Student: The target is a cupin from Actinomycetota: MKPELKSLDEPDQTPDLPRSIVQVVTLDGHSIMRLELEEGWRWSNDWRPVVKTASCRVPHDGLILSGTLHFEMDDGSSIDCTPGTVYSIPAGHDAWVVGAEPVRAIHWSHPSSK

The starting antibody Fv, numbered sequentially along each chain, is: VH: QVQLVQSGAEVKKPGASVKVSCKASGYIYSSSRFHWVRQAPGQGLEYMGWIIRYYGYTNYAQKFQGRVTMTRDTSISTVYMEVRRLRSDDTAVYYCATRVEFGYVWGQGTLVTVSS VL: DIVMTQSPSSLSASVGDRVTITCRASQNVGNFLHWYQHEPGKAPKLLIYAADNLAGGVTSRFSGSGSGTDFTLTISTLQPEDFATYYCLQALGKPHTFGGGTKVDIK

The two are predicted to dock like this:
């Protein structure tokens, strides 16, 4: 395995999703995502019509850089993620921006294989 | 209702530059992209790139990298697309478009004619 | 760039015909696929967003299907106003890319 370098300013993908800016790089099967989510953003309102699942099925880890992102798991448990927090979110959730401050975050997916 | 109004038609010589404006009226999300698309005579639609007006982030199709610059003026709700070093094959109708909810609103188009 | 291959490039049809247009992506684009109708001298008109969602104000004669790499636009009963050129657009990759278009002509 060789070292690999990519910039989120030169992303591999820029999915056009409502009320958000999403920039994705893929490094050796790892997907790293920079997110900016507007005030009032909610996955079930804004992304679900495009992604087309009842809830978000992608597990991922994340770091909040600014704002507060709320996750609600399918089982009803929930967590608020605030700046500087690092979190692990299982598949099966909804999420939304809390308060007036937009969320800026880095998310990375658990690789499906090594 | 969101509307996009573009600047008027232009006639340019090869080697010159052209700057097309796209002014928005109505509410547009701060994260929404303003897309630029062109159609040359007898050709299909060609994607050029996007700018996010609020943040100024840009993305250009590789074909246009280095010749196209997209900018904005947030005080008047306007984005701009400039093509430098014009060639005759840059003759086209240029469109801007932006997302409104799950749909898109398009400008009326700007004909740019490049002739010697 | 992600290449979008539309088929056919053109077709002739009569009013009342069922029309099917396909679009194949060179890479998986998920559901980030839109269908546009375009008439010369007018701006493109969004018909279908995110593979299968009918855009606001668009007649239900239009429908979309598919995911990933293979997508279909269907016009169930062709009307006189449907003679136009149709484009798919993928909105995932850098850059976004159009298919080559399908011109639907009156027979």

Tutor: Every structure and binding change here is a computational prediction, and none is an experimental observation.

Student: What is the verdict on light F32Y: tighter, looser or the same?

Tutor: The same, by prediction. Either ring in CDR-L1 rests against target P15, L17 and V50, and the added hydroxyl finds no partner. The parent sequence stays.

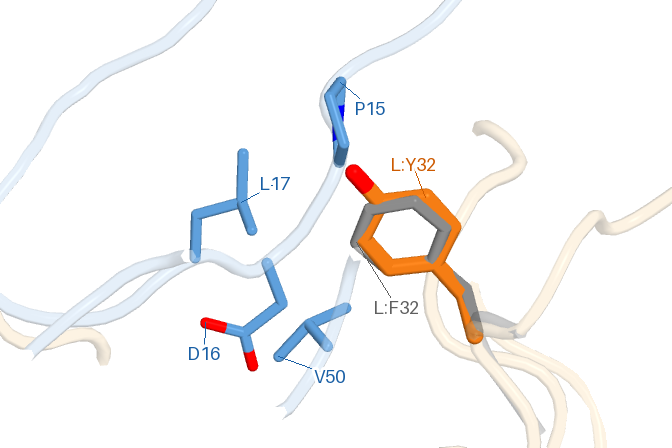
Light F32Y beside target P15, D16, L17 and V50, with the old side chain gray, the new one orange and the target's residues blue. Throughout, dashed lines are the polar contacts of just the one model drawn; the text follows the consensus of the predictions, so the two can differ.

Student: Is light N31D with light L92M bad news for binding?

Tutor: Yes, predicted binding suffers badly. Light D31 forms a salt bridge with target K52 but gives up the asparagine's hydrogen bonds to the V50 and V51 backbone. Light M92 still touches target Q13 and P15 but loses the backbone hydrogen bond to T14, and light K94 loses its salt bridge to target E10. Either mutation could be responsible, and both are dropped.

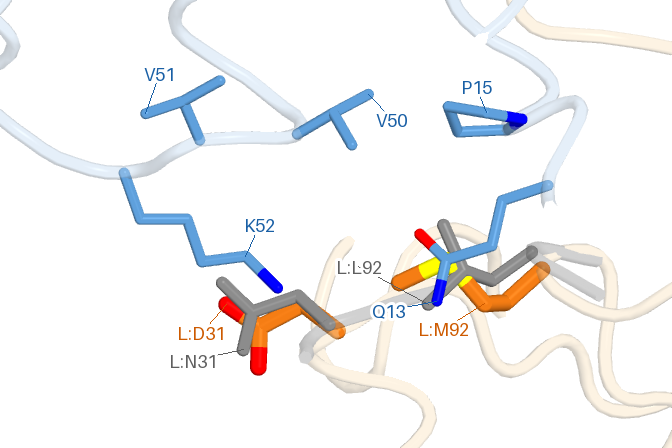
Light N31D and L92M near target Q13, P15, V50, V51 and K52.

Student: After heavy R33I and light L92F, does binding go down?

Tutor: Yes, it goes down in the model. Heavy R33 in CDR-H1 hydrogen-bonds to the backbone of target T14 and P15, which an isoleucine side chain cannot do; it just leans on target I21. Light F92 keeps the leucine's contacts, so I suspect the lost arginine, though this pair cannot prove it. Neither is kept.

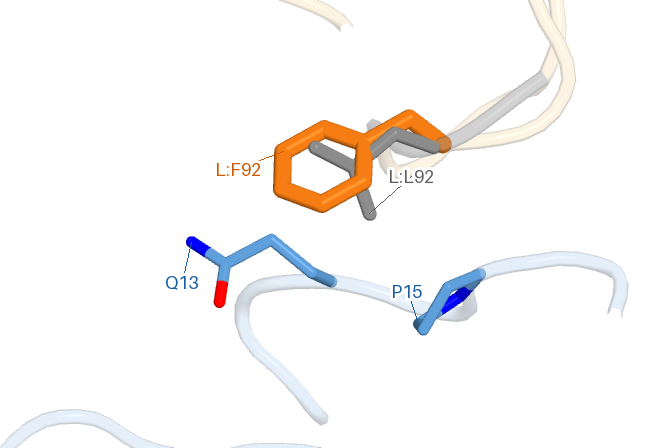
Light L92F beside target Q13 and P15.

Student: Does heavy Y57L lose or gain affinity relative to the parent sequence?

Tutor: It gains predicted affinity. The tyrosine in CDR-H2 has no lasting contact, while leucine reaches target D9. Light H34 also gains a hydrogen bond to target D16, and light H96 to the T14 backbone, although heavy Y29 and S31 lose some packing. Leucine is no natural partner for aspartate, so the benefit may come from how the whole interface settles. This candidate becomes the parent sequence.

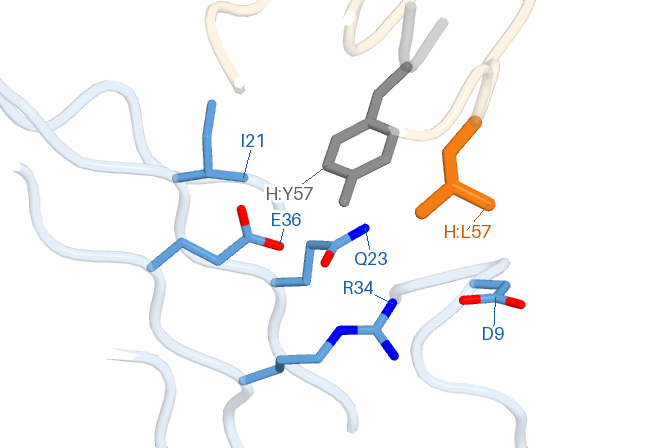
Heavy Y57L with target D9, I21, Q23, R34 and E36.

Student: Heavy R99H with light L92R: keep or toss?

Tutor: Toss; computed binding worsens sharply. Heavy R99 in CDR-H3 forms a salt bridge with target D16 and lies against P18, whereas the shorter histidine holds neither. Light R92 trades packing against target Q13 and P15 for a hydrogen bond to Q13. Both sides of this target loop lose support, and the blame cannot be divided.

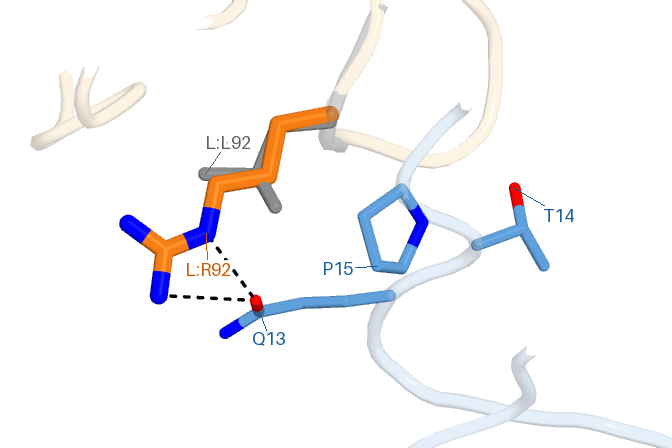
Light L92R beside target Q13, T14 and P15.

Student: Does heavy Y29P leave binding better or worse?

Tutor: Neither; predicted binding looks about equal. Proline keeps the contact with target E38 and loses the one with P102, so the aromatic ring seems dispensable. The parent sequence is unchanged.

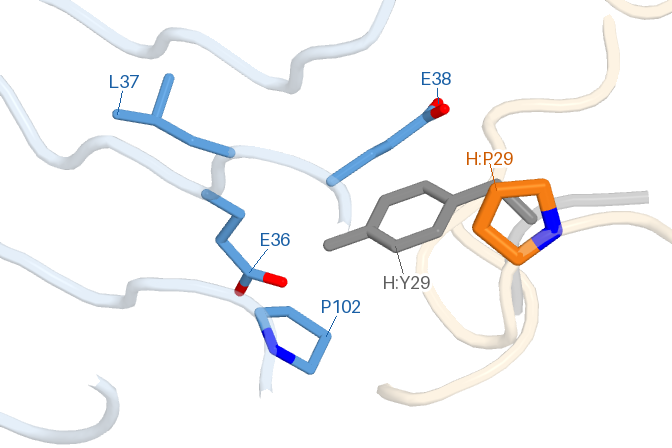
Heavy Y29P near target E36, L37, E38 and P102.

Student: Tighter, looser or the same with light K94R and H96Y?

Tutor: Tighter, the model says. In CDR-L3, K94 only grazes the target, whereas arginine lies along target E10 and P11 and makes a backbone hydrogen bond with D12. Light Y96 keeps the histidine's bond to the target T14 backbone, though not to its side chain. The long, positive arginine plausibly suits this acidic stretch, but the credit belongs to the pair. Both join the parent sequence.

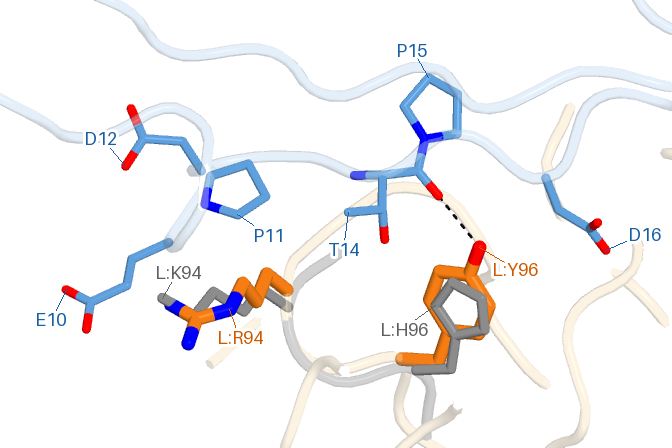
Light K94R and H96Y along target E10, P11, D12, T14, P15 and D16.

Student: Are heavy S31W and light Y96N bad news?

Tutor: Yes, binding is expected to suffer. Heavy S31 hydrogen-bonds to target E38 and the S20 backbone. Tryptophan spreads over target I21, E36, E38 and P102 but makes none of those bonds. Light N96 also loses hold of target T14. The added bulk apparently fails to repay the lost polar contacts, so both are discarded.

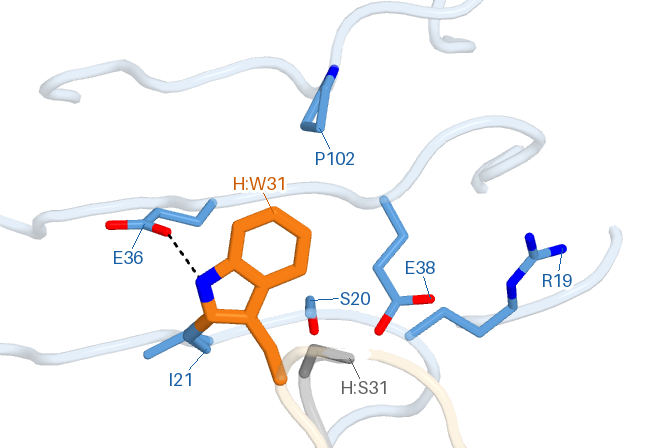
Heavy S31W among target R19, S20, I21, E36, E38 and P102.

Student: Does binding drop after heavy N59Y and light G93A?

Tutor: No, it stays level in the prediction. Heavy N59 only brushes target P11 and T14, and tyrosine finds no stable contact. Light A93, like the glycine, skims target D12 and Q13. Both positions look peripheral, and the parent sequence stands.

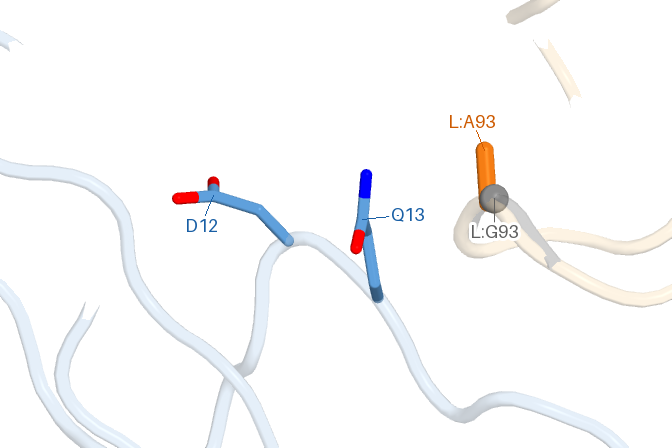
Light G93A beside target D12 and Q13.

Student: Do heavy E101Q and Y104Q lose or gain affinity?

Tutor: Neither gain nor loss is predicted. In CDR-H3, E101 hardly reaches target P18, while Y104 hydrogen-bonds to target D16; neither glutamine engages the target. D16 has other partners, which may cushion the loss. Neither mutation is adopted.

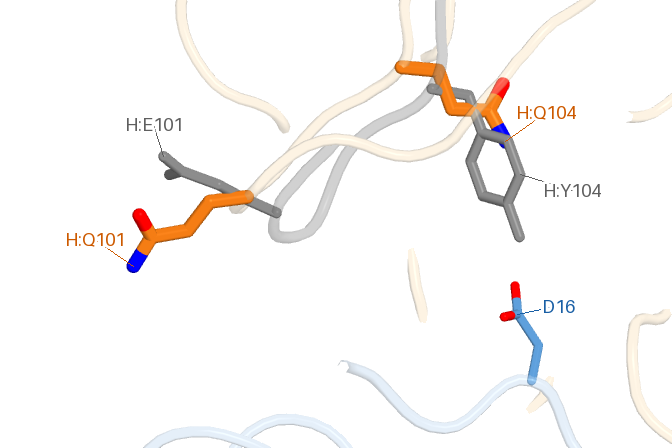
Heavy E101Q and Y104Q with target D16.

Student: Keep or toss heavy N59P with heavy F102Y?

Tutor: Either would do, as modelled binding is about unchanged, so the parent sequence stays. Heavy P59 loses only glancing contacts. Heavy F102 rests on target P18 and P49; tyrosine keeps P18 and exchanges P49 for a hydrogen bond to target D46. Meanwhile heavy Y55 loses its bond to target E36, so the changes may cancel.

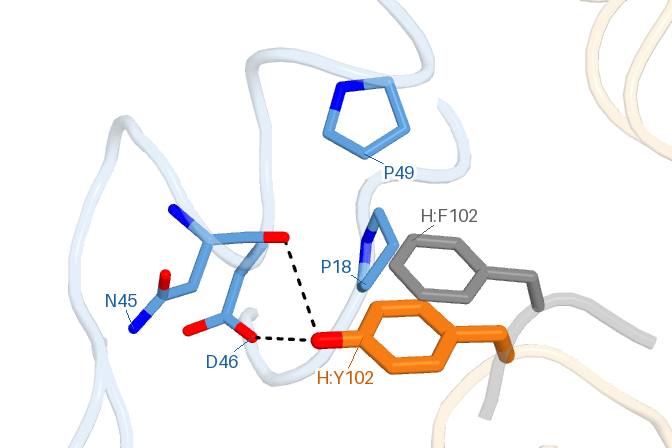
Heavy F102Y near target P18, N45, D46 and P49.

Student: Is binding better or worse with heavy Y29W and light G93I?

Tutor: About equal, as computed. Heavy Y29 touches target R19 and E38, and tryptophan extends that to S20, I21, E36 and L37. But light I93 has no firm contact, and heavy I52 and F102 come off target I21 and P49, respectively. A broader footprint at one position brings no net benefit, and the pair is left behind.

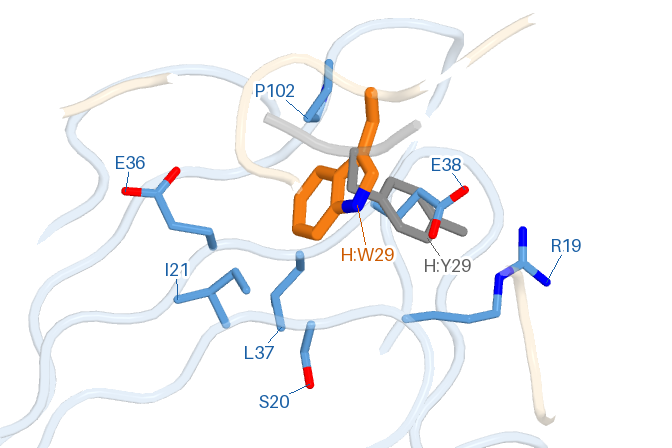
Heavy Y29W, with the old binder laid onto the new pose, near target R19, S20, I21, E36, E38 and P102.

Student: What is the verdict on heavy R99Y with heavy F102Y?

Tutor: The same predicted binding. Heavy Y99 keeps target P18 but loses the salt bridge to D16, and heavy Y102 makes no lasting contact this time. Heavy R33, however, gains a salt bridge to target D16, perhaps standing in for the missing arginine. So R99 is replaceable in this setting, though the parent sequence retains it.

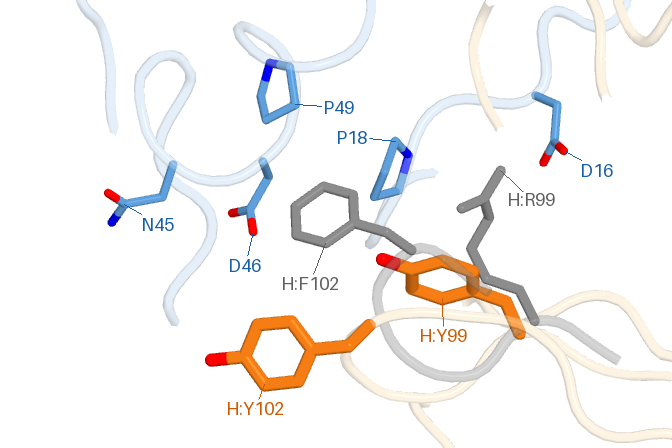
Heavy R99Y and F102Y with target D16, P18, N45, D46 and P49.

Student: Is light L92F alone bad news?

Tutor: No, the prediction is neutral, and leucine stays. Both side chains sit against target Q13 and P15, with the backbone bond to T14 intact. That points further toward heavy R33I as the cause of the earlier loss, although the parent sequence has changed since.

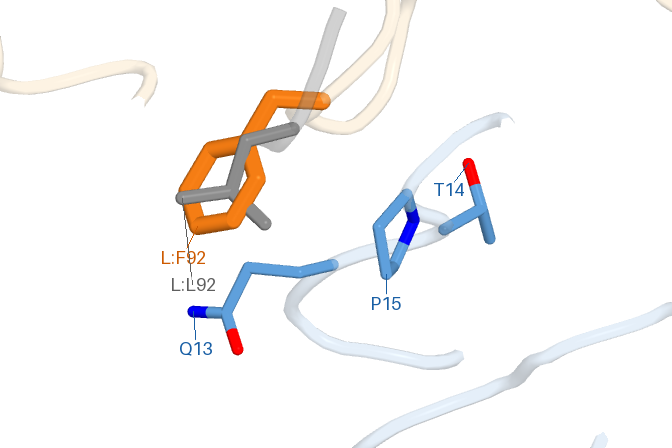
Light L92F against target Q13, T14 and P15.

Student: Does binding go down after heavy Y104R?

Tutor: No, it is expected to stay level. The hydrogen bond to target D16 becomes a salt bridge, while heavy F102 slips off target P18 and P49. With heavy R99 already pairing with that aspartate, another positive charge may add little. Tyrosine remains.

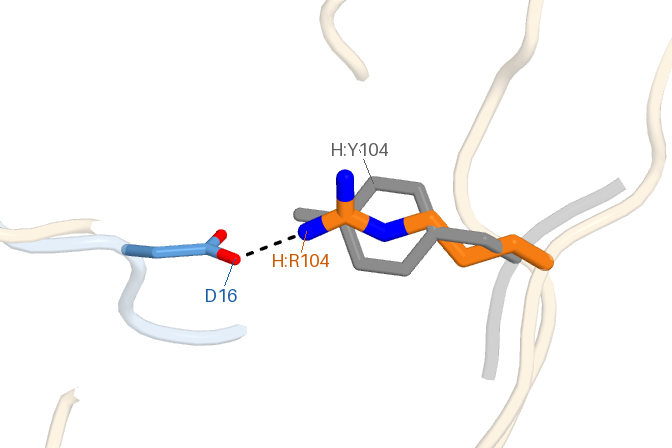
Heavy Y104R with target D16.

Student: Do heavy Y29N and S31T lose or gain affinity?

Tutor: They gain affinity in the model. Heavy N29 gives up the tyrosine's contact with target R19 but adds a hydrogen bond to E38. Heavy T31 preserves the serine's bonds to target E38 and the S20 backbone and, with its extra methyl group, also reaches R19 and I21. Small polar side chains seem to fit here, though neither mutation is isolated. Both enter the parent sequence.

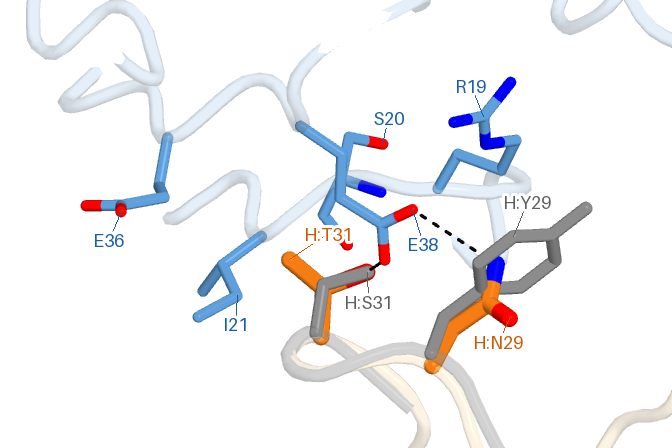
Heavy Y29N and S31T beside target R19, S20, I21, E36 and E38.

Student: Heavy I52T with light N31E: keep or toss?

Tutor: Predicted binding is essentially unaffected, so the parent sequence carries on. Threonine in CDR-H2 touches target I21 as isoleucine does. Light E31 stays against target K52 but loses the bonds to the V50 and V51 backbone. Their loss alone therefore seems unlikely to explain the large drop with light N31D and L92M.

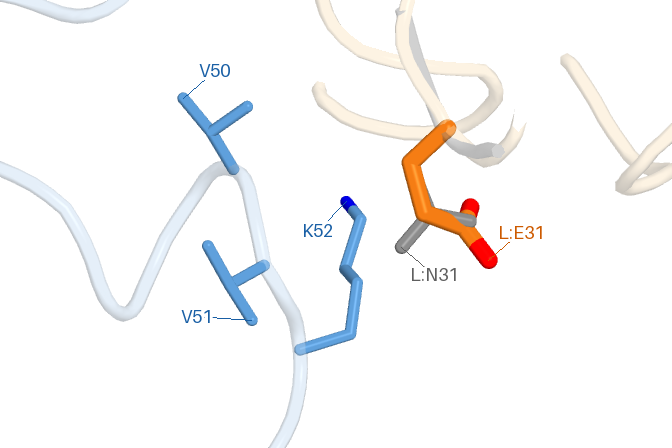
Light N31E near target V50, V51 and K52.

Student: Do light N31Y and Y96F leave binding better or worse?

Tutor: Neither; the computed binding is much the same. Light Y31 also keeps target K52 without those backbone bonds. Light F96, lacking a hydroxyl, loses the bond to target T14 but rests against D16, so a ring may be enough there. Neither is carried forward.

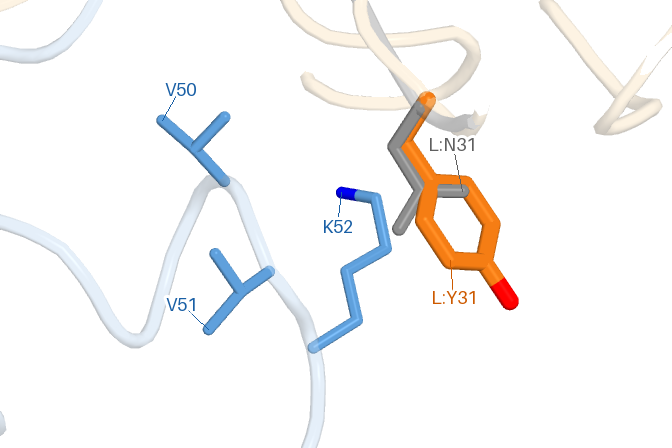
Light N31Y near target V50, V51 and K52.

Student: Which sequence is best overall?

Tutor: The one carrying heavy Y29N, S31T and Y57L with light K94R and H96Y: VH: QVQLVQSGAEVKKPGASVKVSCKASGYINSTSRFHWVRQAPGQGLEYMGWIIRYYGLTNYAQKFQGRVTMTRDTSISTVYMEVRRLRSDDTAVYYCATRVEFGYVWGQGTLVTVSS VL: DIVMTQSPSSLSASVGDRVTITCRASQNVGNFLHWYQHEPGKAPKLLIYAADNLAGGVTSRFSGSGSGTDFTLTISTLQPEDFATYYCLQALGRPYTFGGGTKVDIK

It is predicted to bind far better than the starting design, with a confidently modelled interface.

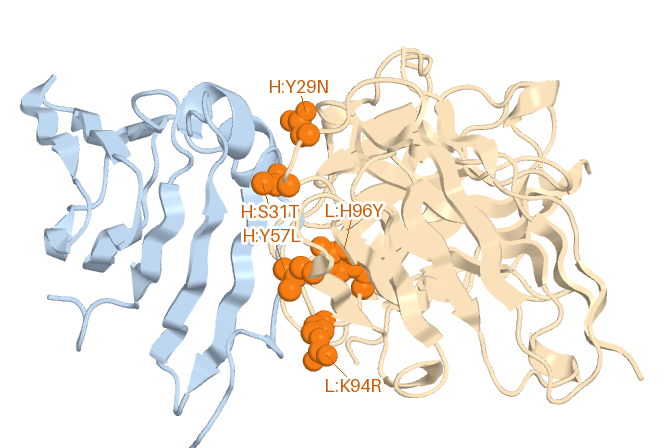
The final complex, with the target pale blue, the binder pale orange and the side chains that differ from the start as orange spheres.

Student: What does this target want from a binder?

Tutor: The predictions favor a close grip on the target loop from E10 to R19, centered on D16. Heavy R33 and R99 supply positive charge to that aspartate, supported by hydrogen bonds from heavy Y104 and light H34. Light A91, L92 and R94 pair with the loop's backbone, with leucine or phenylalanine at light 92 covering target P15 and an aromatic ring at light 96.

Around target S20 and E38, they favor small hydrogen-bonding residues, heavy N29 and T31, and they prefer leucine to tyrosine at heavy 57. Rings at light 32 and heavy 102 cover the target's P15, V50, P18 and P49, while light D52 pairs with target K52.

They argue against exchanging the polar contacts of heavy 31 or 33 for hydrophobic bulk, and against stripping charge from target D16 without a replacement. Methionine and arginine at light 92 also warrant caution, though all these warnings come from paired mutations. Extra bulk at heavy 29, heavy 59 or light 93 brings no predicted gain.